Q: The target is prefoldin subunit beta from Halobacterium salinarum: MQGNLPPEAQEKLEQLQDLQEKAQNVATQKQQAEQQLSEAETALDALGDIEESTTMYREVGELLVETEYDNAHDDLDEKVSDLEVRVETLQKQEDRVQEQFESLQEELQDMLGGAGGAMGGGPGA

The starting minibinder is: SDDRVLFFAIQFLALLVKYYMGMSEETFVREFEEIAERNLGKEGLEEVRPILEEAIRRFEERSQ

Here is the predicted structure of the unmutated complex.
């Protein structure tokens, strides 16, 4: 297959294929982290409507183990904080994917004699 | 939605490279329509069709 393309074009095509996979993987991971964050925030809000003297339980394997309200609250706060950091990290990875695409697009625009400029209007969304 | 636009853009640029390196126009058009519909839907495909037409026009100019 390399015999059908110049070496430079083949390398760029491979980079685009790798970028496509990375873009999908990062987007999937971010969506999952955002869903988990939303669920944790909902749980934390629900906990705020419960009296602090209420007996709480957490799952440890197949067991429900009694815990204190403050411990449950602290655990949820930590989970929310950890997920916020993870979402932020994944957002930065998405930004890098966008930057890598723009770099490849610029490089290919010169190689293809301006054909990359056909993308200047951007696809609809 | 932004993810779908980026996915389309990456796939289109890869397809454009293949077109400039020897893919037939017929295959290029067919594959463009497939990736645009898959990522953007039928309405999205019609919105980006001018990009396809522009790419073909620029390719023809380069080939002259």
């Amino acid at each position: 297959m390399q015999g059908n393309l110049p070496p430079e074009a083949q390398e760029k095509l491979e980079q685009l294929q790798d970028l496509q996979e990375k873009a999908q993987n990062v987007a999937t991971q971010k969506q999952q982290a955002e869903q988990q964050l939303s669920e944790a925030e909902t749980a934390l809000d629900a906990l705020g409507d419960i009296e602090e003297s209420t007996t709480m339980y957490r799952e440890v394997g197949e067991l429900l183990v009694e815990t204190e309200y403050d411990n449950a609250h602290d655990d949820l706060d930590e989970k929310v904080s950890d997920l916020e950091v993870r979402v932020e990290t994944l957002q930065k990875q998405e930004d890098r994917v966008q930057e890598q695409f723009e770099s490849l697009q610029e490089e290919l625009q010169d190689m293809l004699g301006g054909a990359g400029g056909a993308m200047g209007g951007g696809p609809g969304a | 939605s932004d993810d779908r636009v980026l996915f389309f853009a990456i796939q289109f640029l890869a397809l454009l490279v293949k077109y400039y390196m020897g893919m037939s126009e017929e295959t290029f058009v067919r594959e463009f329509e497939e990736i645009a519909e898959r990522n953007l839907g039928k309405e999205g495909l019609e919105e980006v069709r001018p990009i396809l037409e522009e790419a073909i026009r620029r390719f023809e100019e380069r080939s002259q």

A: Every structure and effect on binding described here is computed, not measured.

Q: Is the binder's I51L mutant predicted to bind more tightly than the starting design?

A: No, probably less tightly, so the start remains the baseline. Ile51, in the binder's third helix, rests against target Ala118 and Gly122. With leucine, the binder cannot be placed reliably on the target, leaving no contacts to explain the result.

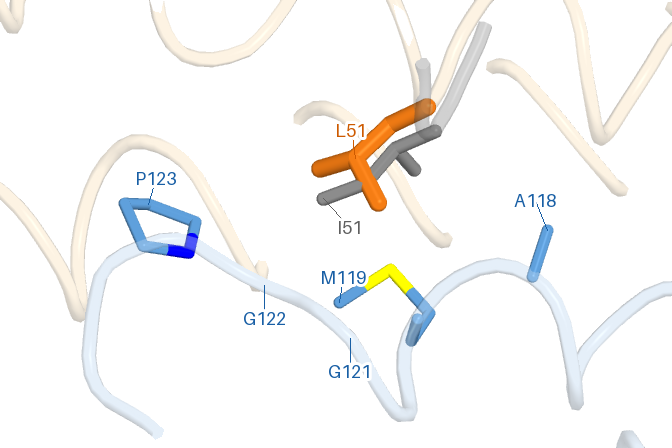
I51L near target Ala118, Gly122 and Pro123, with the old side chain gray, the new one orange and target residues blue. The close-ups each come from a single predicted structure, whose polar contacts are dashed; the description keeps to bonds found in a majority of the models.

Q: How do you rate A9R?

A: Highly beneficial to predicted binding, and it becomes the baseline. Ala9, in the binder's first helix, touches target Phe101. Arginine keeps that contact and also reaches target Met119. No salt bridge appears, so the gain may come from its long side chain covering hydrophobic surface that alanine cannot reach.

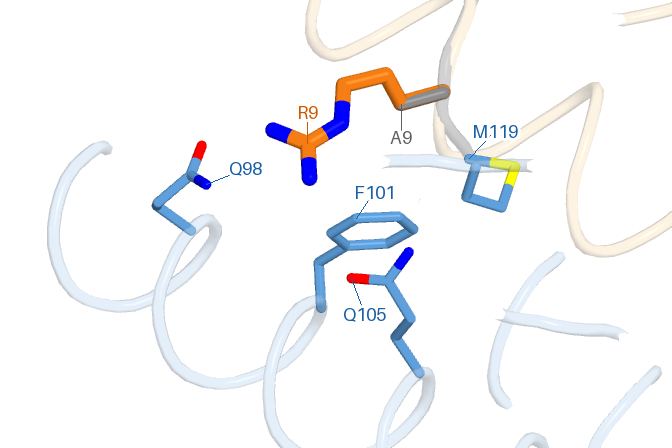
A9R beside target Gln98, Phe101, Gln105 and Met119.

Q: Give me a call on F7Y: keep, cut or indifferent?

A: Cut; predicted binding probably worsens. Phe7, in the binder's first helix, lies across target Ala23, Gln24 and Ala27. Tyrosine loses Ala27, and target Met119 trades binder Arg9 and Leu13 for Ile51. The added hydroxyl may be a poor match for this alanine-rich patch.

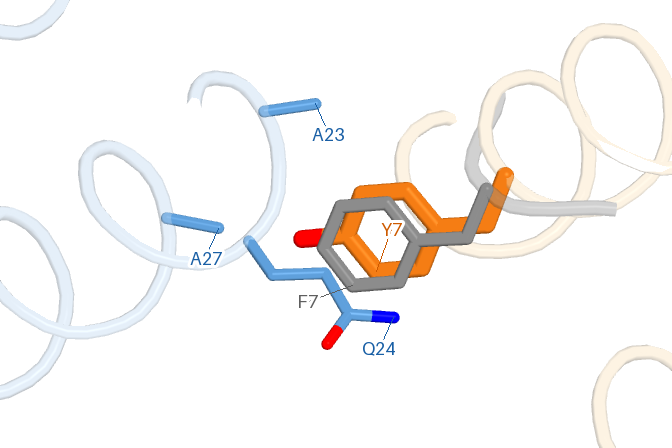
F7Y beside target Ala23, Gln24 and Ala27.

Q: Does the M21L mutant hold on to the target more tightly?

A: Seemingly not; its modelled grip stays similar, and methionine stays. Binder Met21, late in the first helix, touches target Leu5. Leucine preserves that contact and adds target Gln10, suggesting that either hydrophobic side chain serves here.

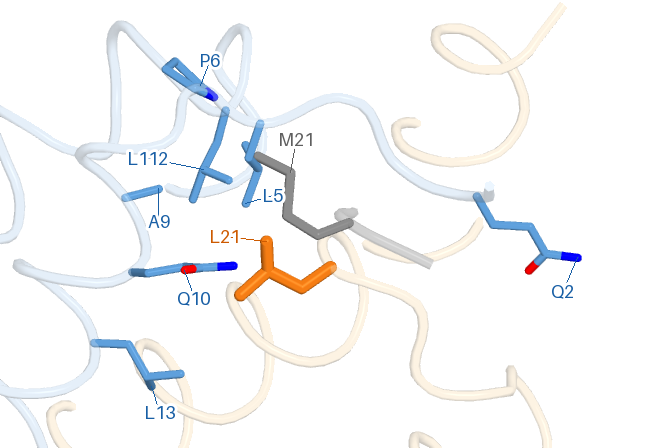
M21L with target Leu5, Pro6, Ala9 and Gln10.

Q: Does F12L bind more tightly than the baseline?

A: No, the prediction is probably weaker, so it is dropped. Both side chains at this first-helix position touch target Met119. Elsewhere, binder Arg9 loses that methionine while binder Leu16 gains it. The broad aromatic ring may cradle methionine better than leucine can.

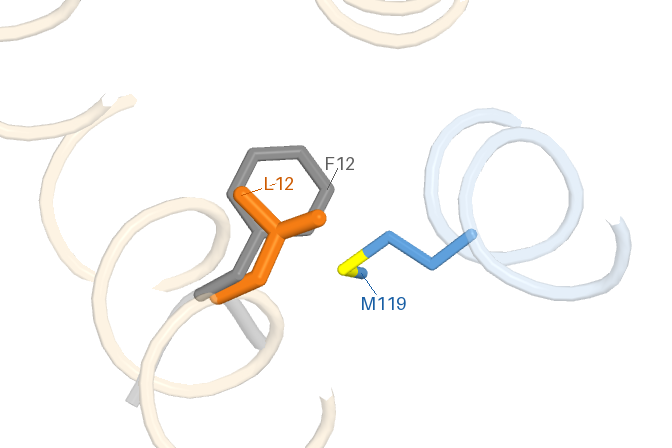
F12L beside target Met119.

Q: Rate L13M as a change to the binder.

A: Most likely neutral for predicted binding, and not carried forward. Binder Leu13 sits midway along the first helix, against target Leu16, Phe101, Gln105, Leu108 and Met119. Methionine keeps all but Met119 and picks up target Gly116, apparently filling this largely hydrophobic site about equally well.

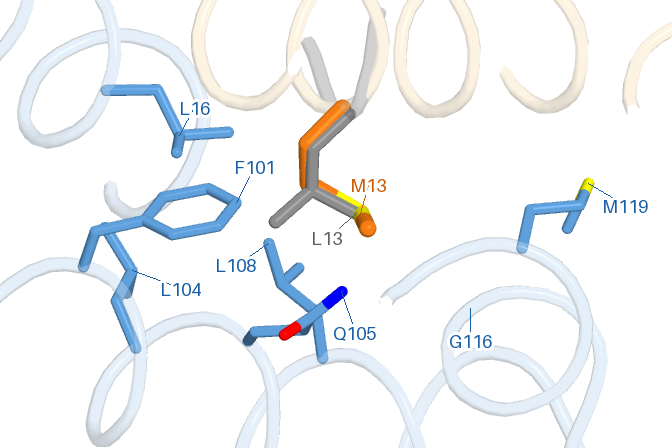
L13M among target Leu16, Phe101, Gln105, Leu108, Gly116 and Met119.

Q: What is your call on D3E?

A: Indifferent; computed binding is flat, so the baseline stands. Asp3, at the start of the binder's first helix, lies near target Glu94, and both are negatively charged. Glutamate is longer but carries the same charge, so any repulsion presumably persists.

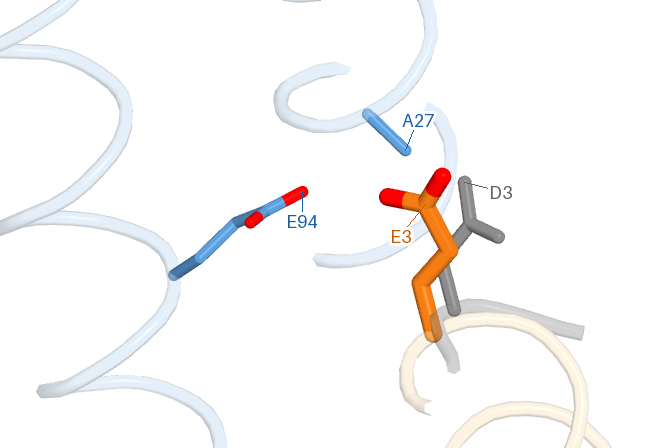
D3E near target Ala27 and Glu94.

Q: Does A14D give the binder a firmer hold?

A: Seemingly not; its predicted grip loosens, and it is discarded. Binder Ala14, in the first helix, sits against target Leu16. Aspartate instead touches target Leu13 and hydrogen-bonds to target Gln17. Stripping water from a charged group beside these leucines probably costs more than the new bond repays.

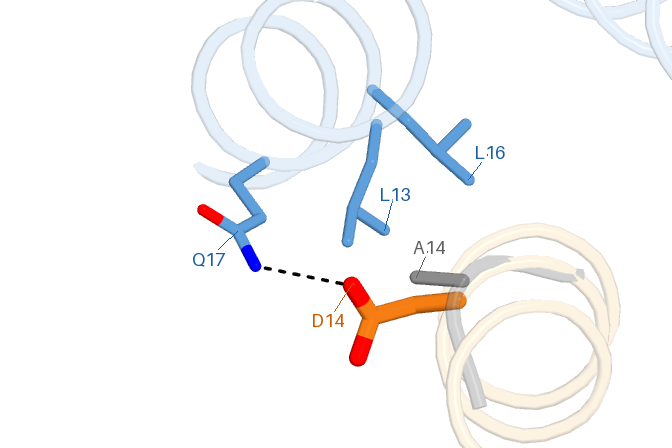
A14D beside target Leu13, Leu16 and Gln17.

Q: Does the F7I mutant bind more tightly than the baseline?

A: Yes, it is predicted to, and it joins A9R in the new baseline. Isoleucine keeps target Ala23 and Gln24 but loses Ala27. Tyrosine loses Ala27 too, so that loss alone cannot explain either outcome. A compact, nonpolar side chain may let the binder settle better: its Leu6 now reaches target Val97, and its Arg58 hydrogen-bonds to the backbone of target Gly117.

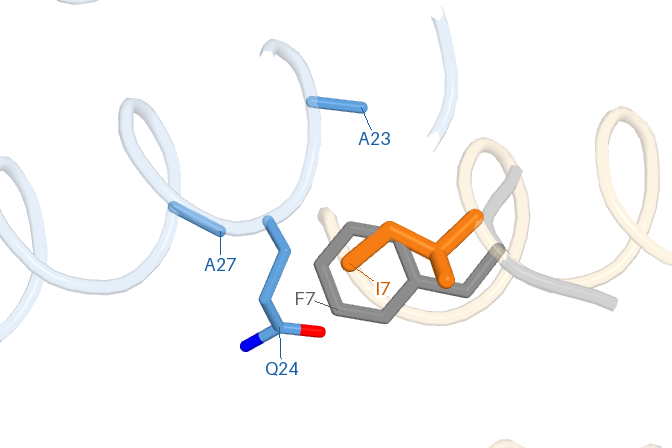
F7I beside target Ala23, Gln24 and Ala27.

Q: How do you rate the reversion R9A?

A: Harmful, by the prediction, so arginine stays. Alanine still touches target Phe101 but no longer reaches Met119, and the binder's third helix loses contacts with target Gly117 and Ala118. This supports the value of a long side chain at binder position 9, with either phenylalanine or isoleucine at position 7.

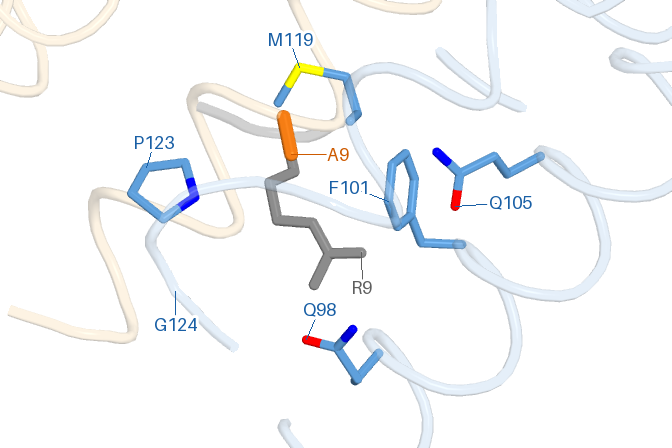
R9A with target Gln98, Phe101, Gln105 and Met119.

Q: Keep, cut or indifferent on D3S, I51D and R58S together?

A: Keep; predicted binding improves slightly, and all three enter the baseline. In the preceding baseline, binder Asp3 forms a salt bridge with target Lys30 but sits near the like charge of Glu94. Serine hydrogen-bonds to both and retains contact with target Ala27.

In the binder's third helix, position 51 only grazes the target before and after. Ser58 gives up arginine's hydrogen bond to the backbone of target Gly117 and just brushes Ala118. Relief of repulsion at position 3 is a plausible reason for the gain, but none of these mutations is tested alone.

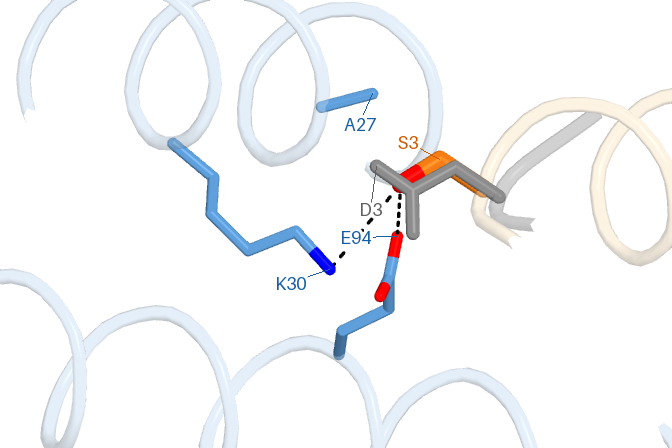
D3S with target Ala27, Lys30 and Glu94.

Q: On this baseline, does L13M hold the target more tightly?

A: Seemingly not; the modelled grip is again similar, and leucine stays. This time methionine meets the same target residues as leucine: Leu16, Phe101, Gln105, Leu108 and Met119. The two appear interchangeable in both backgrounds.

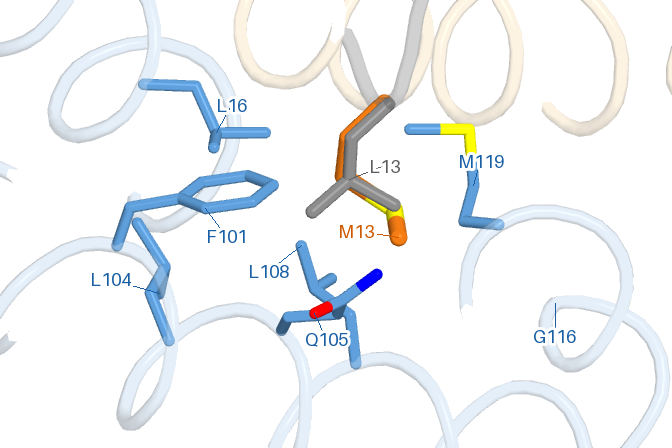
L13M among target Leu16, Phe101, Gln105, Leu108 and Met119.

Q: Does a mutant combining Y20A, M21A and R62L bind more tightly?

A: No, it is expected to bind about as tightly, so the baseline is unchanged. In the binder's first helix, Ala20 keeps only a trace of tyrosine's contact with target Leu112, while Ala21 retains target Leu5 but loses Ala9. In the third helix, Leu62 touches target Ala115, replacing arginine's contact and backbone hydrogen bond with target Leu112. These large side chains may contribute little, although gains and losses could also be cancelling.

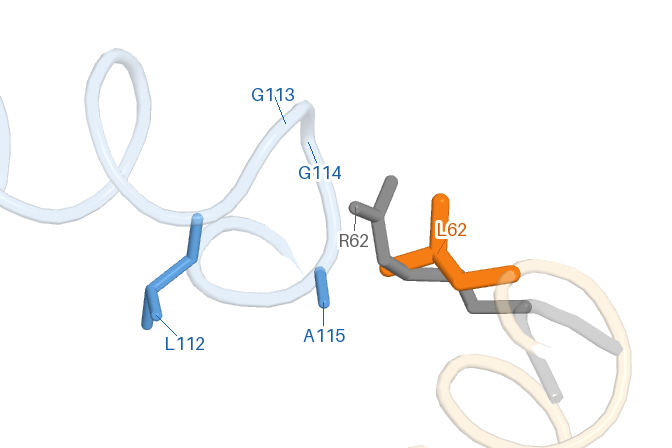
R62L near target Leu112, Gly113, Gly114 and Ala115.

Q: Rate L6F combined with Y20A and M21A.

A: Harmful to predicted binding, and not kept. Binder Leu6, in the first helix, nestles against target Val97, Gln98 and Phe101. Phenylalanine also reaches target Ala23, but the binder shifts and its Ser3 loses the hydrogen bonds to target Lys30 and Glu94. The two alanines make the same contacts as in the previous mutant, which suggests that the ring is too bulky. R62L is also absent here, however, so the comparison does not isolate L6F.

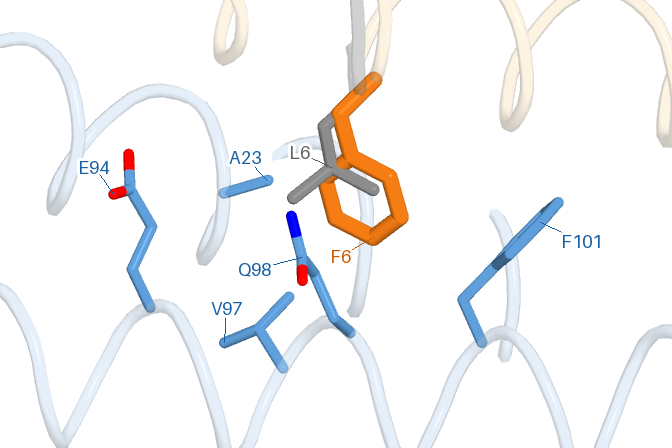
L6F among target Ala23, Glu94, Val97, Gln98 and Phe101.

Q: Give me a call on V17Y.

A: Indifferent; predicted binding hardly moves, and valine stays. Binder Val17, in the first helix, touches target Leu108. Tyrosine extends to target Leu5, Ala9, Lys12 and Leu16, and hydrogen-bonds to the Leu108 backbone. The contacts do not explain why this brings no gain.

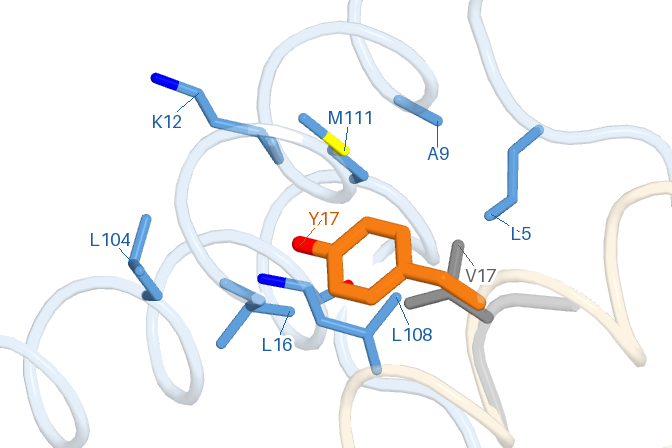
V17Y among target Leu5, Ala9, Lys12, Leu16 and Leu108.

Q: Does the V17M mutant hold on more tightly?

A: Seemingly not; its computed grip stays similar, so it is not adopted. Methionine keeps target Leu108 and adds Leu5, Ala9, Lys12, Leu13 and Leu112, while binder Arg62 loses its hydrogen bond to the target Leu112 backbone. As with tyrosine, the cost of accommodating a larger side chain may offset the extra contact.

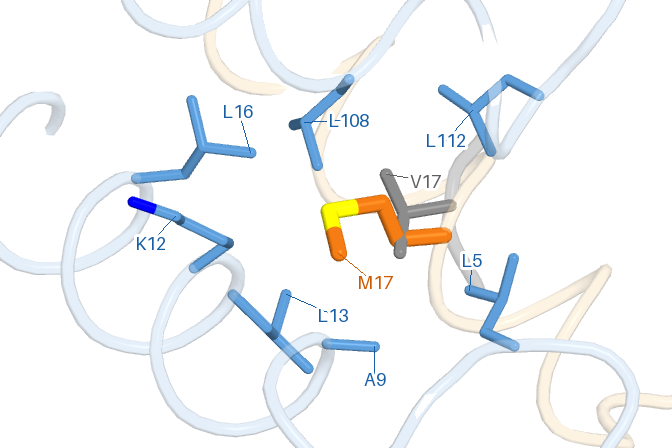
V17M among target Leu5, Ala9, Lys12, Leu13, Leu108 and Leu112.

Q: Which design comes out best overall?

A: The one carrying D3S, F7I, A9R, I51D and R58S. It is predicted to bind far better than the start, with a confidently modelled interface. Its sequence is: SDSRVLIFRIQFLALLVKYYMGMSEETFVREFEEIAERNLGKEGLEEVRPDLEEAIRSFEERSQ

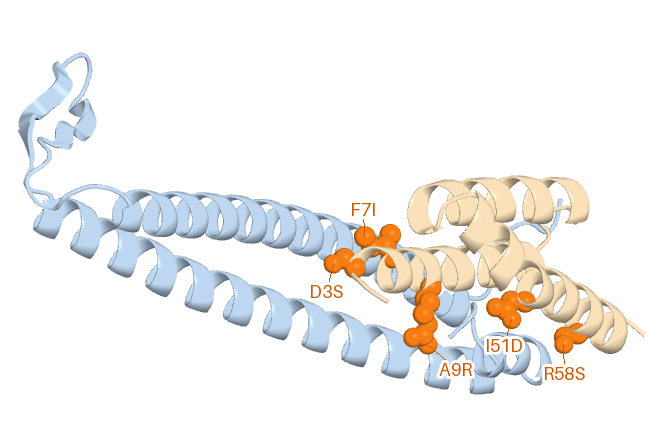
The final complex, with the target pale blue, the binder pale orange and side chains that differ from the start as orange spheres.

Q: What does this target want from a binder?

A: The predictions favor a largely hydrophobic face on the first helix. Binder Leu6, Ile10 and Leu13 gather around target Phe101, while binder Ile10, Leu13 and Ala14 cover target Leu16. Methionine serves as well as leucine at position 13, and binder Phe12 is probably preferable to leucine against target Met119.

The clearest preference is for arginine over alanine at binder position 9, beside target Phe101. Its contact with target Met119 is absent from the final model, so that contact is unlikely to be the whole explanation. Position 7 favors isoleucine over either aromatic residue tried, against target Ala23 and Gln24. A small, neutral hydrogen-bonding residue seems to suit position 3, between target Lys30 and Glu94, though the evidence is a slight gain shared among three mutations.

The predictions argue against aspartate at binder position 14, probably against tyrosine at 7 and leucine at 51, and possibly against phenylalanine at 6. Enlarging position 17 adds contacts without improving predicted binding, so touching more of this target is not enough in itself.